# Nanobody replacements at the surface of a Trapa UBL3-like protein

The surface covered by the starting nanobody was a largely hydrophobic patch of strands, bordered by loops and a phenylalanine-rich tail. It belonged to a UBL3-like ubiquitin domain-containing protein from Trapa, of which this sequence may be one domain.

Target: MASRAVQDQLKIKFRLADGSDIGPKLFPMATSVTALKESVLAELPKGNDDGPKTTKDVKLICSGRILKNHQTVADCQSRLCGVPGGATTMHVIIRPAFARGMDFF

Starting binder: QVQLQESGGGLVQAGGSLRLSCAASGSIFNIDSVGWYRQAPGKQRELVAAIISFGILQYANSVKGRFTISRDNAANTVYLQMNSLKPEDTAVYYCNVYRRLGYLKWKRYWGQGTQVTVSS

The two are predicted to dock like this:
């Protein structure tokens, strides 16, 4: 039985507030926003006491909108009228350590 | 390095409005976010509203639809428009600025606070 779905991937570049980038890296369309946040965390330097600890400390912005954890890359791509051949940029907001436990995320 | 001065507080009847201002001076480069916090007697200081990275607006659930944060970058001033005020909004309101010092490093600056009192 040769029933197969064509797997599409999206090239995503994560732009941090200081102007630096993580990626670009390919992600399957079924990838959750939570998994994208985990990928960002994995690429950040370890041992920074002021850095993010969990995905709760990370927000991703695509096309001016804050992405929700239950959404997927496919959900984000449907809103992109893309630059052909280019990476999709998602902006990253990191919650500072002193803001953890505050009701602003 | 950064000096913040709040103004616009006072006594107002429930249902009324106030506009708070926060003037910033000093070394105001690399401001990553600005916000308003409040502290009522016997309570912890809590975030009310913020403009964070990339201009994203954040509000406490208790003030959504009633309060609006804004800024005038030419005047280095942050505003909090407070409408439909309730006695529960009574607090000292503090302006706050996060200045980015480096990769994943911030310094937090506070104003002196301005009292807002909402009478029933």
């Amino acid at each position: 039985m040769a029933s197969r779905a064509v797997q599409d991937q999206l090239k995503i570049k994560f732009r941090l507030a200081d102007g630096s980038d993580i990626g670009p890296k390919l992600f399957p369309m079924a990838t959750s926003v939570t998994a994208l946040k985990e990928s960002v965390l994995a690429e950040l330097p370890k041992g920074n006491d002021d850095g993010p600890k969990t995905t709760k400390d990370v927000k991703l912005i695509c096309s001016g909108r804050i992405l929700k954890n239950h959404q997927t890359v496919a959900d984000c791509q449907s809103r992109l009228c893309g630059v052909p051949g280019g990476a999709t940029t998602m902006h990253v907001i990191i919650r500072p350590a002193f803001a953890r436990g505050m009701d602003f995320f | 390095q950064v000096q913040l001065q709040e103004s616009g507080g006072g006594l107002v009847q429930a249902g009324g409005s106030l506009r708070l201002s926060c003037a910033a001076s000093g070394s105001i480069f690399n401001i990553d976010s600005v916000g308003w916090y409040r502290q009522a007697p016997g309570k912890q200081r809590e975030l009310v509203a913020a403009i964070i990275s990339f201009g994203i607006l954040q509000y406490a659930n208790s003030v959504k639809g009633r309060f609006t944060i804004s800024r005038d970058n030419a005047a280095n001033t942050v505003y909090l428009q407070m409408n439909s005020l309730k006695p529960e909004d009574t607090a000292v309101y503090y302006c706050n600025v996060y200045r980015r010092l480096g990769y994943l490093k911030w310094k937090r600056y506070w104003g002196q606070g301005t009292q807002v009192t909402v009478s029933s």

Numbering ran sequentially along each chain, with no antibody scheme. Initially, the binder's CDR2 loop gathered around target I93, while CDR3 reached target D18, P45, P96 and F98. All structures and binding outcomes here were computed predictions, not measurements.

## Mutant 1

Owing to the replacement of R with M at position 108, the predicted complex weakened. In the starting design, this CDR3 arginine lay against target F98. The mutant could not be placed reliably, so no new contacts explained the loss. The starting design remained the current lead.

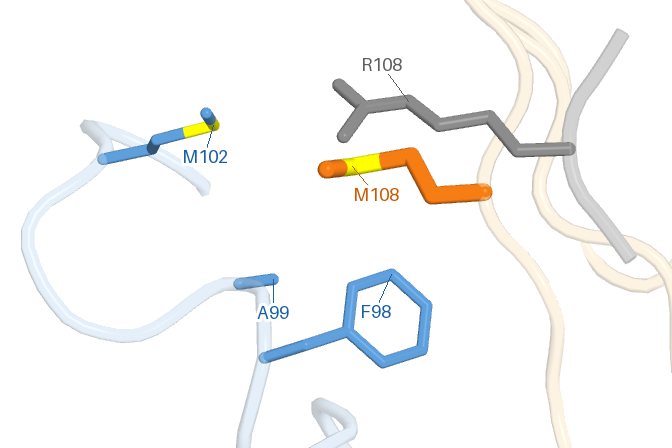
R to M at position 108, with the old side chain in gray, the new one in orange, and target F98, A99 and M102 in blue. Only one of the repeated predictions is pictured each time, with dashes for its possible hydrogen bonds; the text counts only contacts that most of the models share.

## Mutant 2

Here I to Y at position 52 raised predicted binding. The CDR2 isoleucine had touched target I93 and F104; tyrosine kept I93 and traded F104 for K59 and F105, probably through its longer reach. Binder S53 left target I93, while binder R108 gained a hydrogen bond to the target F98 backbone. This mutant became the current lead.

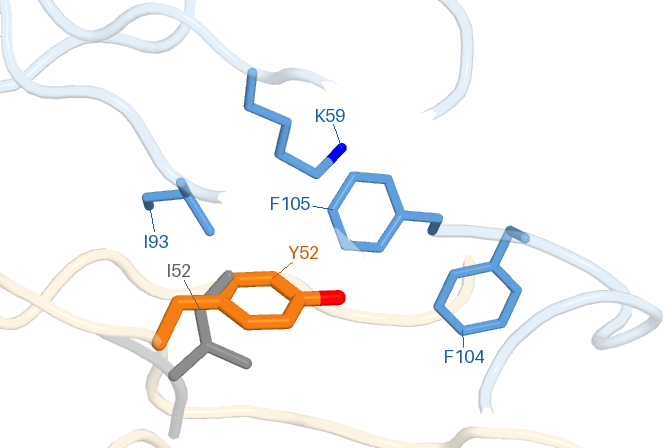
I to Y at position 52, beside target K59, I93, F104 and F105.

## Mutant 3

Consider F to V at position 54. Relative to the current lead, predicted affinity was sharply lowered. This CDR2 ring had nestled among target R15, L16, A17, H91 and I93. Valine, probably too short to span that patch, gave no dependable pose and was dropped.

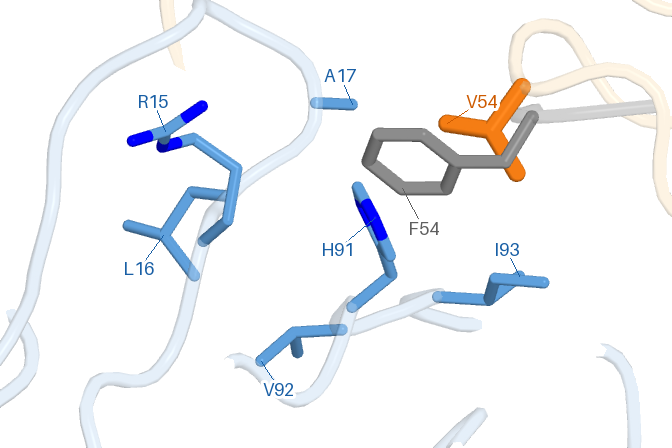
F to V at position 54, with target R15 to A17 and H91 to I93.

## Mutant 4

Carrying F to E at position 54, the binder was greatly impaired in predicted binding against the current lead. No convincing arrangement of the complex emerged. Putting a charge where the ring had covered target A17 and I93 was probably costly, and binder F54 stayed.

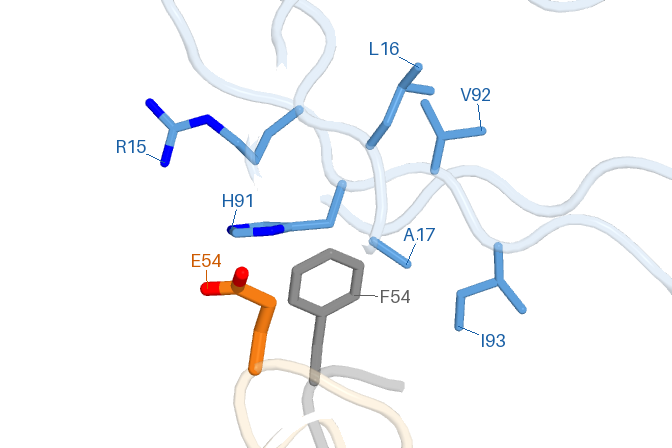
F to E at position 54, with target R15 to A17 and H91 to I93.

## Mutant 5

Owing to D to E at position 32 and R to N at position 108, the modelled complex strengthened. In CDR1, aspartate had grazed target A17, and glutamate grazed I94 as well. Asparagine stayed against target F98 without arginine's hydrogen bond.

The pose shifted, bringing binder Y37, Y52 and S53 onto target F98, F104 and A17, respectively. Binder Y52 left target K59, and binder I56 left target I61 and I66. This comparison alone could not apportion the credit. Both replacements entered the current lead.

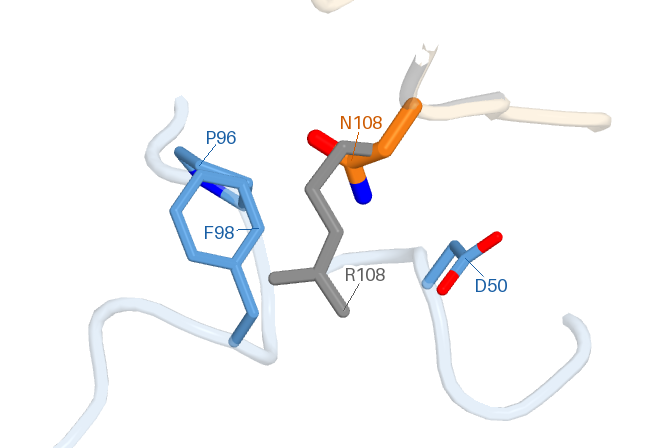
R to N at position 108, with the old binder overlaid on the new pose near target D50, P96 and F98.

## Mutant 6

Here F to E at position 54, now in the updated lead, lowered predicted binding. Glutamate touched and hydrogen-bonded to target H91 but gave up the ring's contacts with R15, L16, A17 and I93. Even with a new bond from binder E32 to the target I94 backbone, polar contacts apparently could not repay the lost packing. The lead was retained.

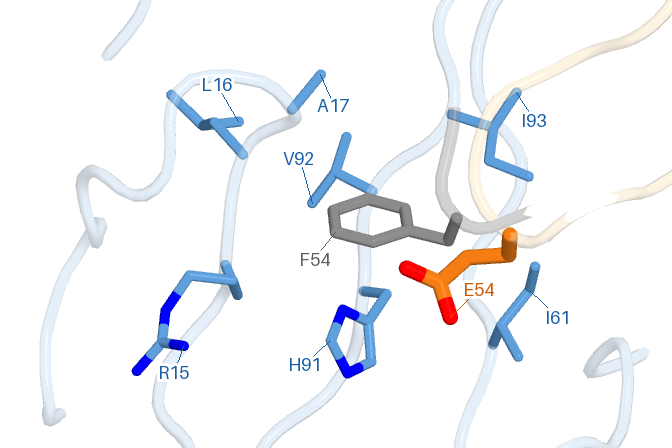
F to E at position 54, among target R15 to A17, I61 and H91 to I93.

## Mutant 7

Consider Y to D at position 52 with I to V at position 56. Expected affinity fell far below that of the current lead, and no reliable pose was found. Tyrosine had covered target I93, F104 and F105, with isoleucine also against F105. Shrinking both CDR2 side chains and adding charge probably suited this oily surface poorly. Neither replacement was kept.

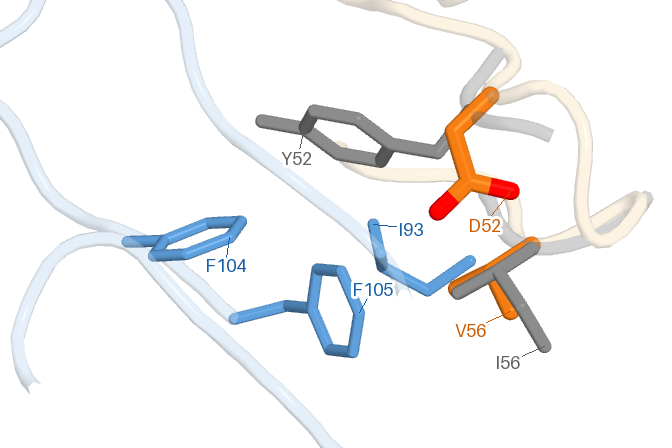
Y to D at position 52 and I to V at position 56, overlaid on the earlier pose beside target I93, F104 and F105.

## Mutant 8

Carrying Y to I at position 52, the binder was impaired in predicted binding relative to the current lead. The restored isoleucine held target I93 but missed F104 and F105, and binder Q58 lost its hydrogen bond to the target D103 backbone. Gains elsewhere did not compensate. Tyrosine stayed, its reach to the tail seemingly useful.

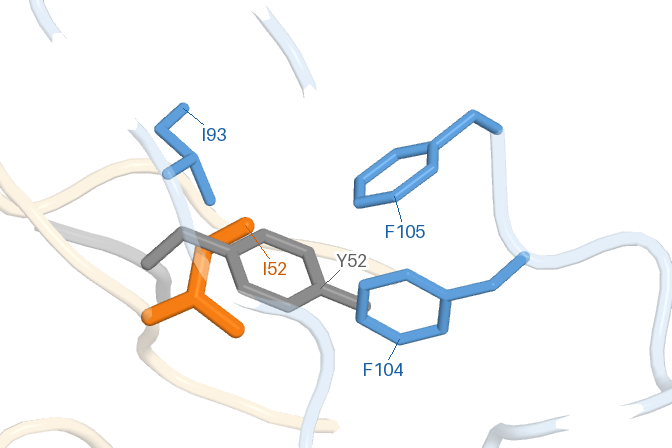
Y to I at position 52, beside target I93, F104 and F105.

## Mutant 9

Owing to N to R at position 108, the predicted complex weakened greatly. Either residue contacted target F98, but with arginine the pose moved: binder Y37 lost target F98 and M102, and binder Y52 lost target F104. Because binder E32 was still present, this reversion showed that N108 mattered in the current lead, perhaps by letting the tail settle against the framework. Asparagine was retained.

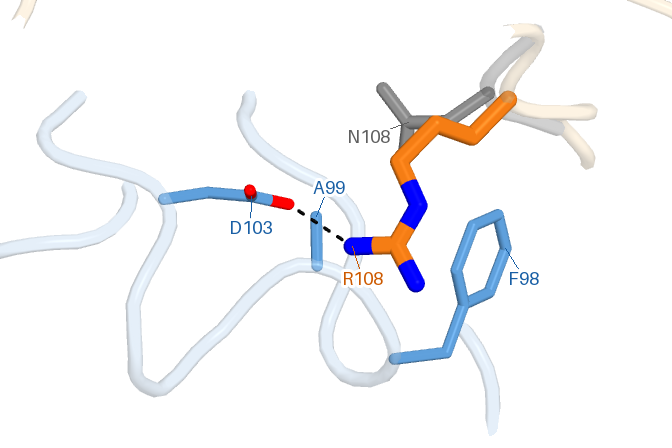
N to R at position 108, with the old binder overlaid on the new pose near target F98, A99 and D103.

## Mutant 10

Here Y to V at position 98 and N to V at position 108 lowered computed binding. The CDR3 tyrosine had lain along target I94, R95 and P96 and hydrogen-bonded to the D50 backbone. Its replacement, lacking a hydroxyl, touched only target P96 and F98, while binder V108 kept the contact with target F98. The pose also shifted, so neither replacement could be blamed alone. Both were discarded.

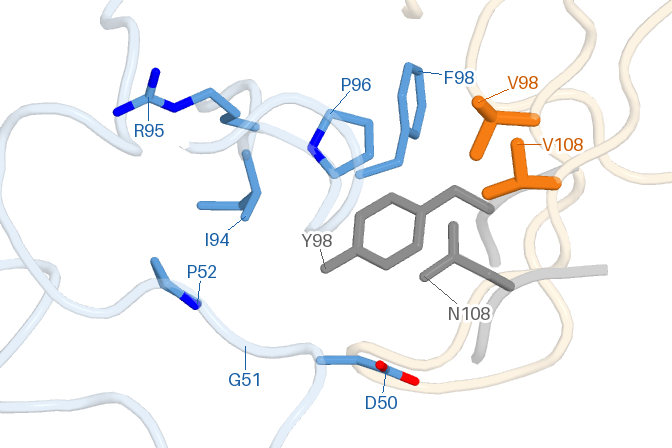
Y to V at position 98 and N to V at position 108, with target D50 to P52, I94 to P96 and F98.

## Mutant 11

Consider Y to V at position 52 with I to W at position 56. Relative to the current lead, predicted affinity was neither clearly raised nor lowered. Both positions lost target F105, but valine kept I93 and F104, and tryptophan spread over target I61, G64, I66 and I93. The large ring may have offset its smaller neighbour. The lead did not change.

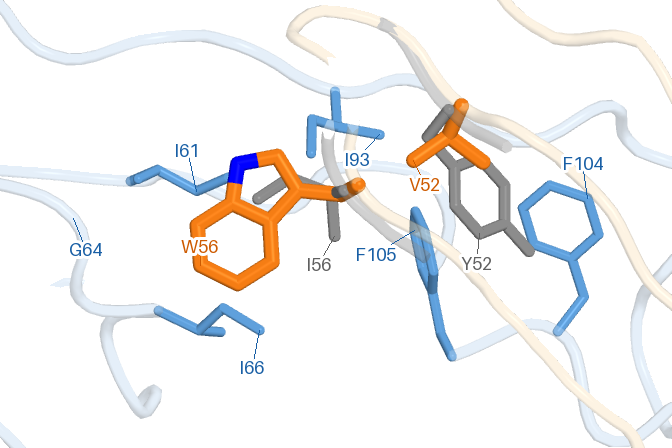
Y to V at position 52 and I to W at position 56, with target I61, G64, I66, I93, F104 and F105.

## Mutant 12

Carrying Y to F at both positions 52 and 103, the binder was impaired in predicted binding, and the current lead stood. Binder F52 kept target I93, F104 and F105 and added R95, whereas in CDR3 the contact from position 103 to target P45 became marginal. These contacts did not clearly explain the loss or reveal which hydroxyl mattered.

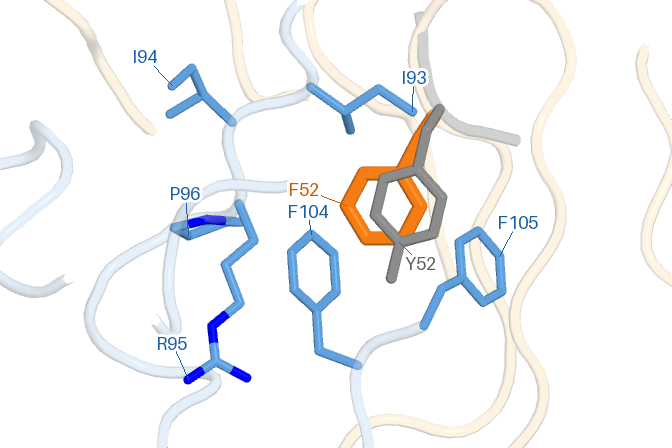
Y to F at position 52, beside target I93 to P96, F104 and F105.

## Mutant 13

Owing to L to G at position 104, the modelled complex strengthened. The CDR3 leucine had rested on target P45; glycine instead formed backbone-to-backbone hydrogen bonds with target G47 and N48. Binder K105 settled against those same residues, while binder Y103 eased off target P45. Glycine's flexibility and small size plausibly let the loops draw together. This mutant became the current lead.

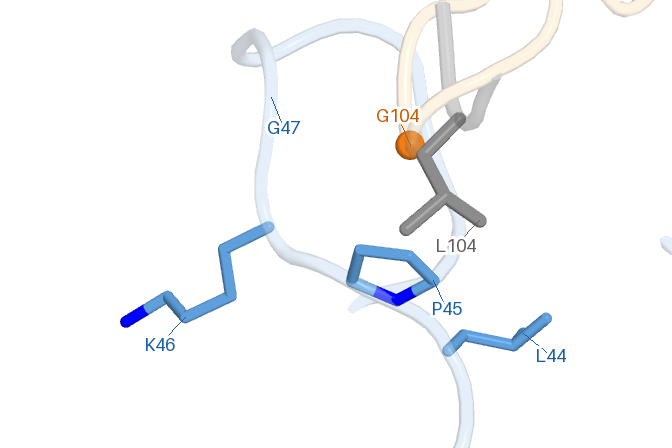
L to G at position 104, beside target L44, P45, K46 and G47.

## Mutant 14

Here Y to N at position 103 kept predicted binding about steady. Tyrosine had only brushed target P45 and G47, and asparagine brushed P45. Binder G104 lost its backbone bonds, perhaps offset by a new bond from binder E32 to the target I94 backbone, so those loop bonds did not appear indispensable. The current lead was kept.

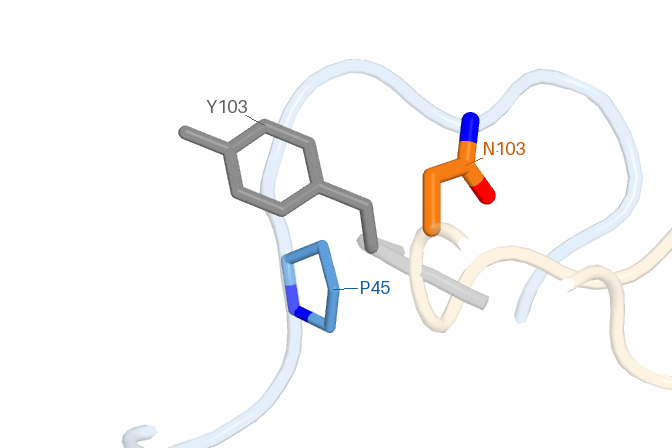
Y to N at position 103, near target P45.

## Mutant 15

Consider F to Y at position 54 with R to T at position 100. Relative to the current lead, expected affinity was lowered. Tyrosine hydrogen-bonded to target H91 and reached I61 but left R15, L16 and A17. In CDR3, threonine touched target A17 and D18, without arginine's salt bridge to D18 or hydrogen bond to S20. Binder G104 also lost its backbone bonds. Either replacement could have contributed, and neither was kept.

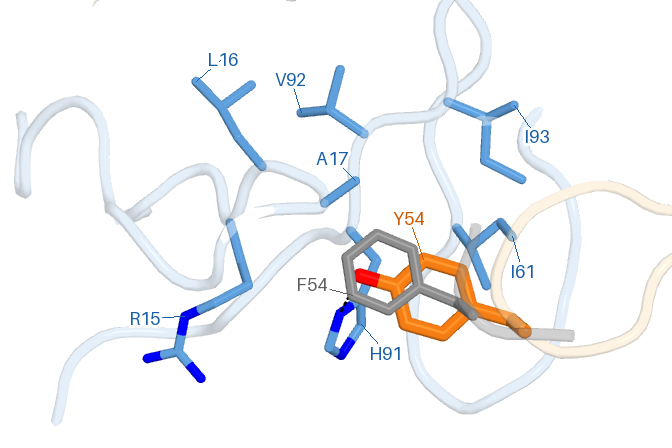
F to Y at position 54, among target R15 to A17, I61 and H91 to I93.

## Mutant 16

Carrying W to H at position 106, the binder was severely impaired in predicted binding against the current lead. This CDR3 tryptophan had bridged target D50, G51, P52 and I94, while its backbone hydrogen-bonded to target N48. The smaller, more polar histidine probably could not fill that space, though its pose was too uncertain to tell. Tryptophan stayed.

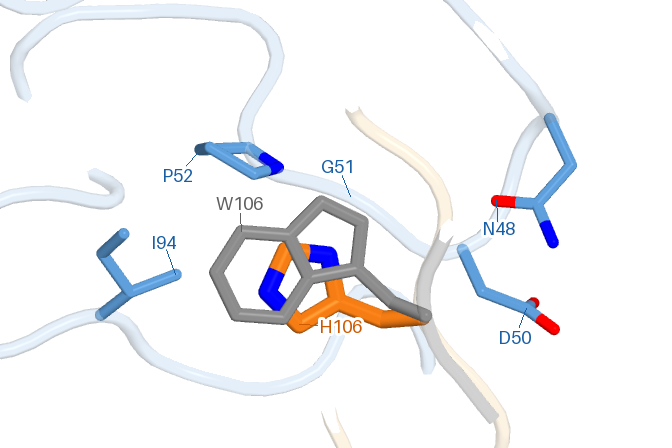
W to H at position 106, overlaid on the earlier pose beside target N48, D50, G51, P52 and I94.

## The final design and the target's preferences

Mutant 13 was the best overall, with a confidently modelled interface and far better predicted binding than the start. It carried D to E at position 32, I to Y at position 52, L to G at position 104 and R to N at position 108.

Final binder: QVQLQESGGGLVQAGGSLRLSCAASGSIFNIESVGWYRQAPGKQRELVAAIYSFGILQYANSVKGRFTISRDNAANTVYLQMNSLKPEDTAVYYCNVYRRLGYGKWKNYWGQGTQVTVSS

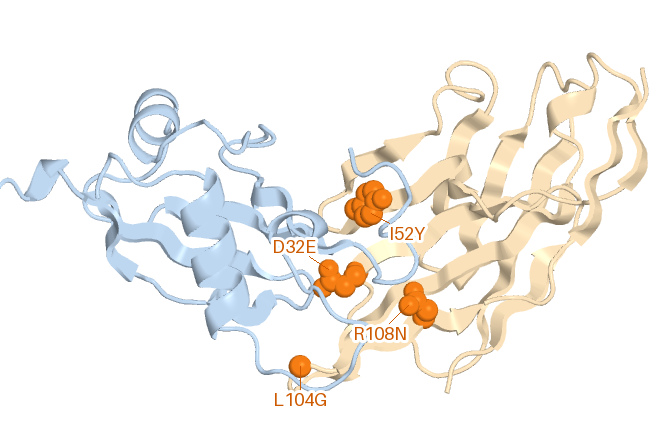
The whole final complex, with the target in pale blue, the binder in pale orange and side chains differing from the start as orange spheres.

The predictions favored an aromatic core to the interface: phenylalanine at binder position 54 across target R15 to A17, H91 and I93; tyrosine at 52 linking target I93 to F104 and F105; and tryptophan at 106 between target P52 and I94. Valine at 52 was tolerated alongside tryptophan at 56. Smaller residues were favored nearby, with asparagine at 108 beside target F98 and glycine at 104 beside target G47 and N48.

Binder Y98, along target I94 to P96, and binder R100, paired with target D18, also looked worth keeping, though neither was replaced alone. The value of binder E32 was never isolated. The predictions argued against small or acidic residues at binder position 54, histidine at 106, long arginine or methionine side chains at 108, and aspartate at 52 combined with valine at 56.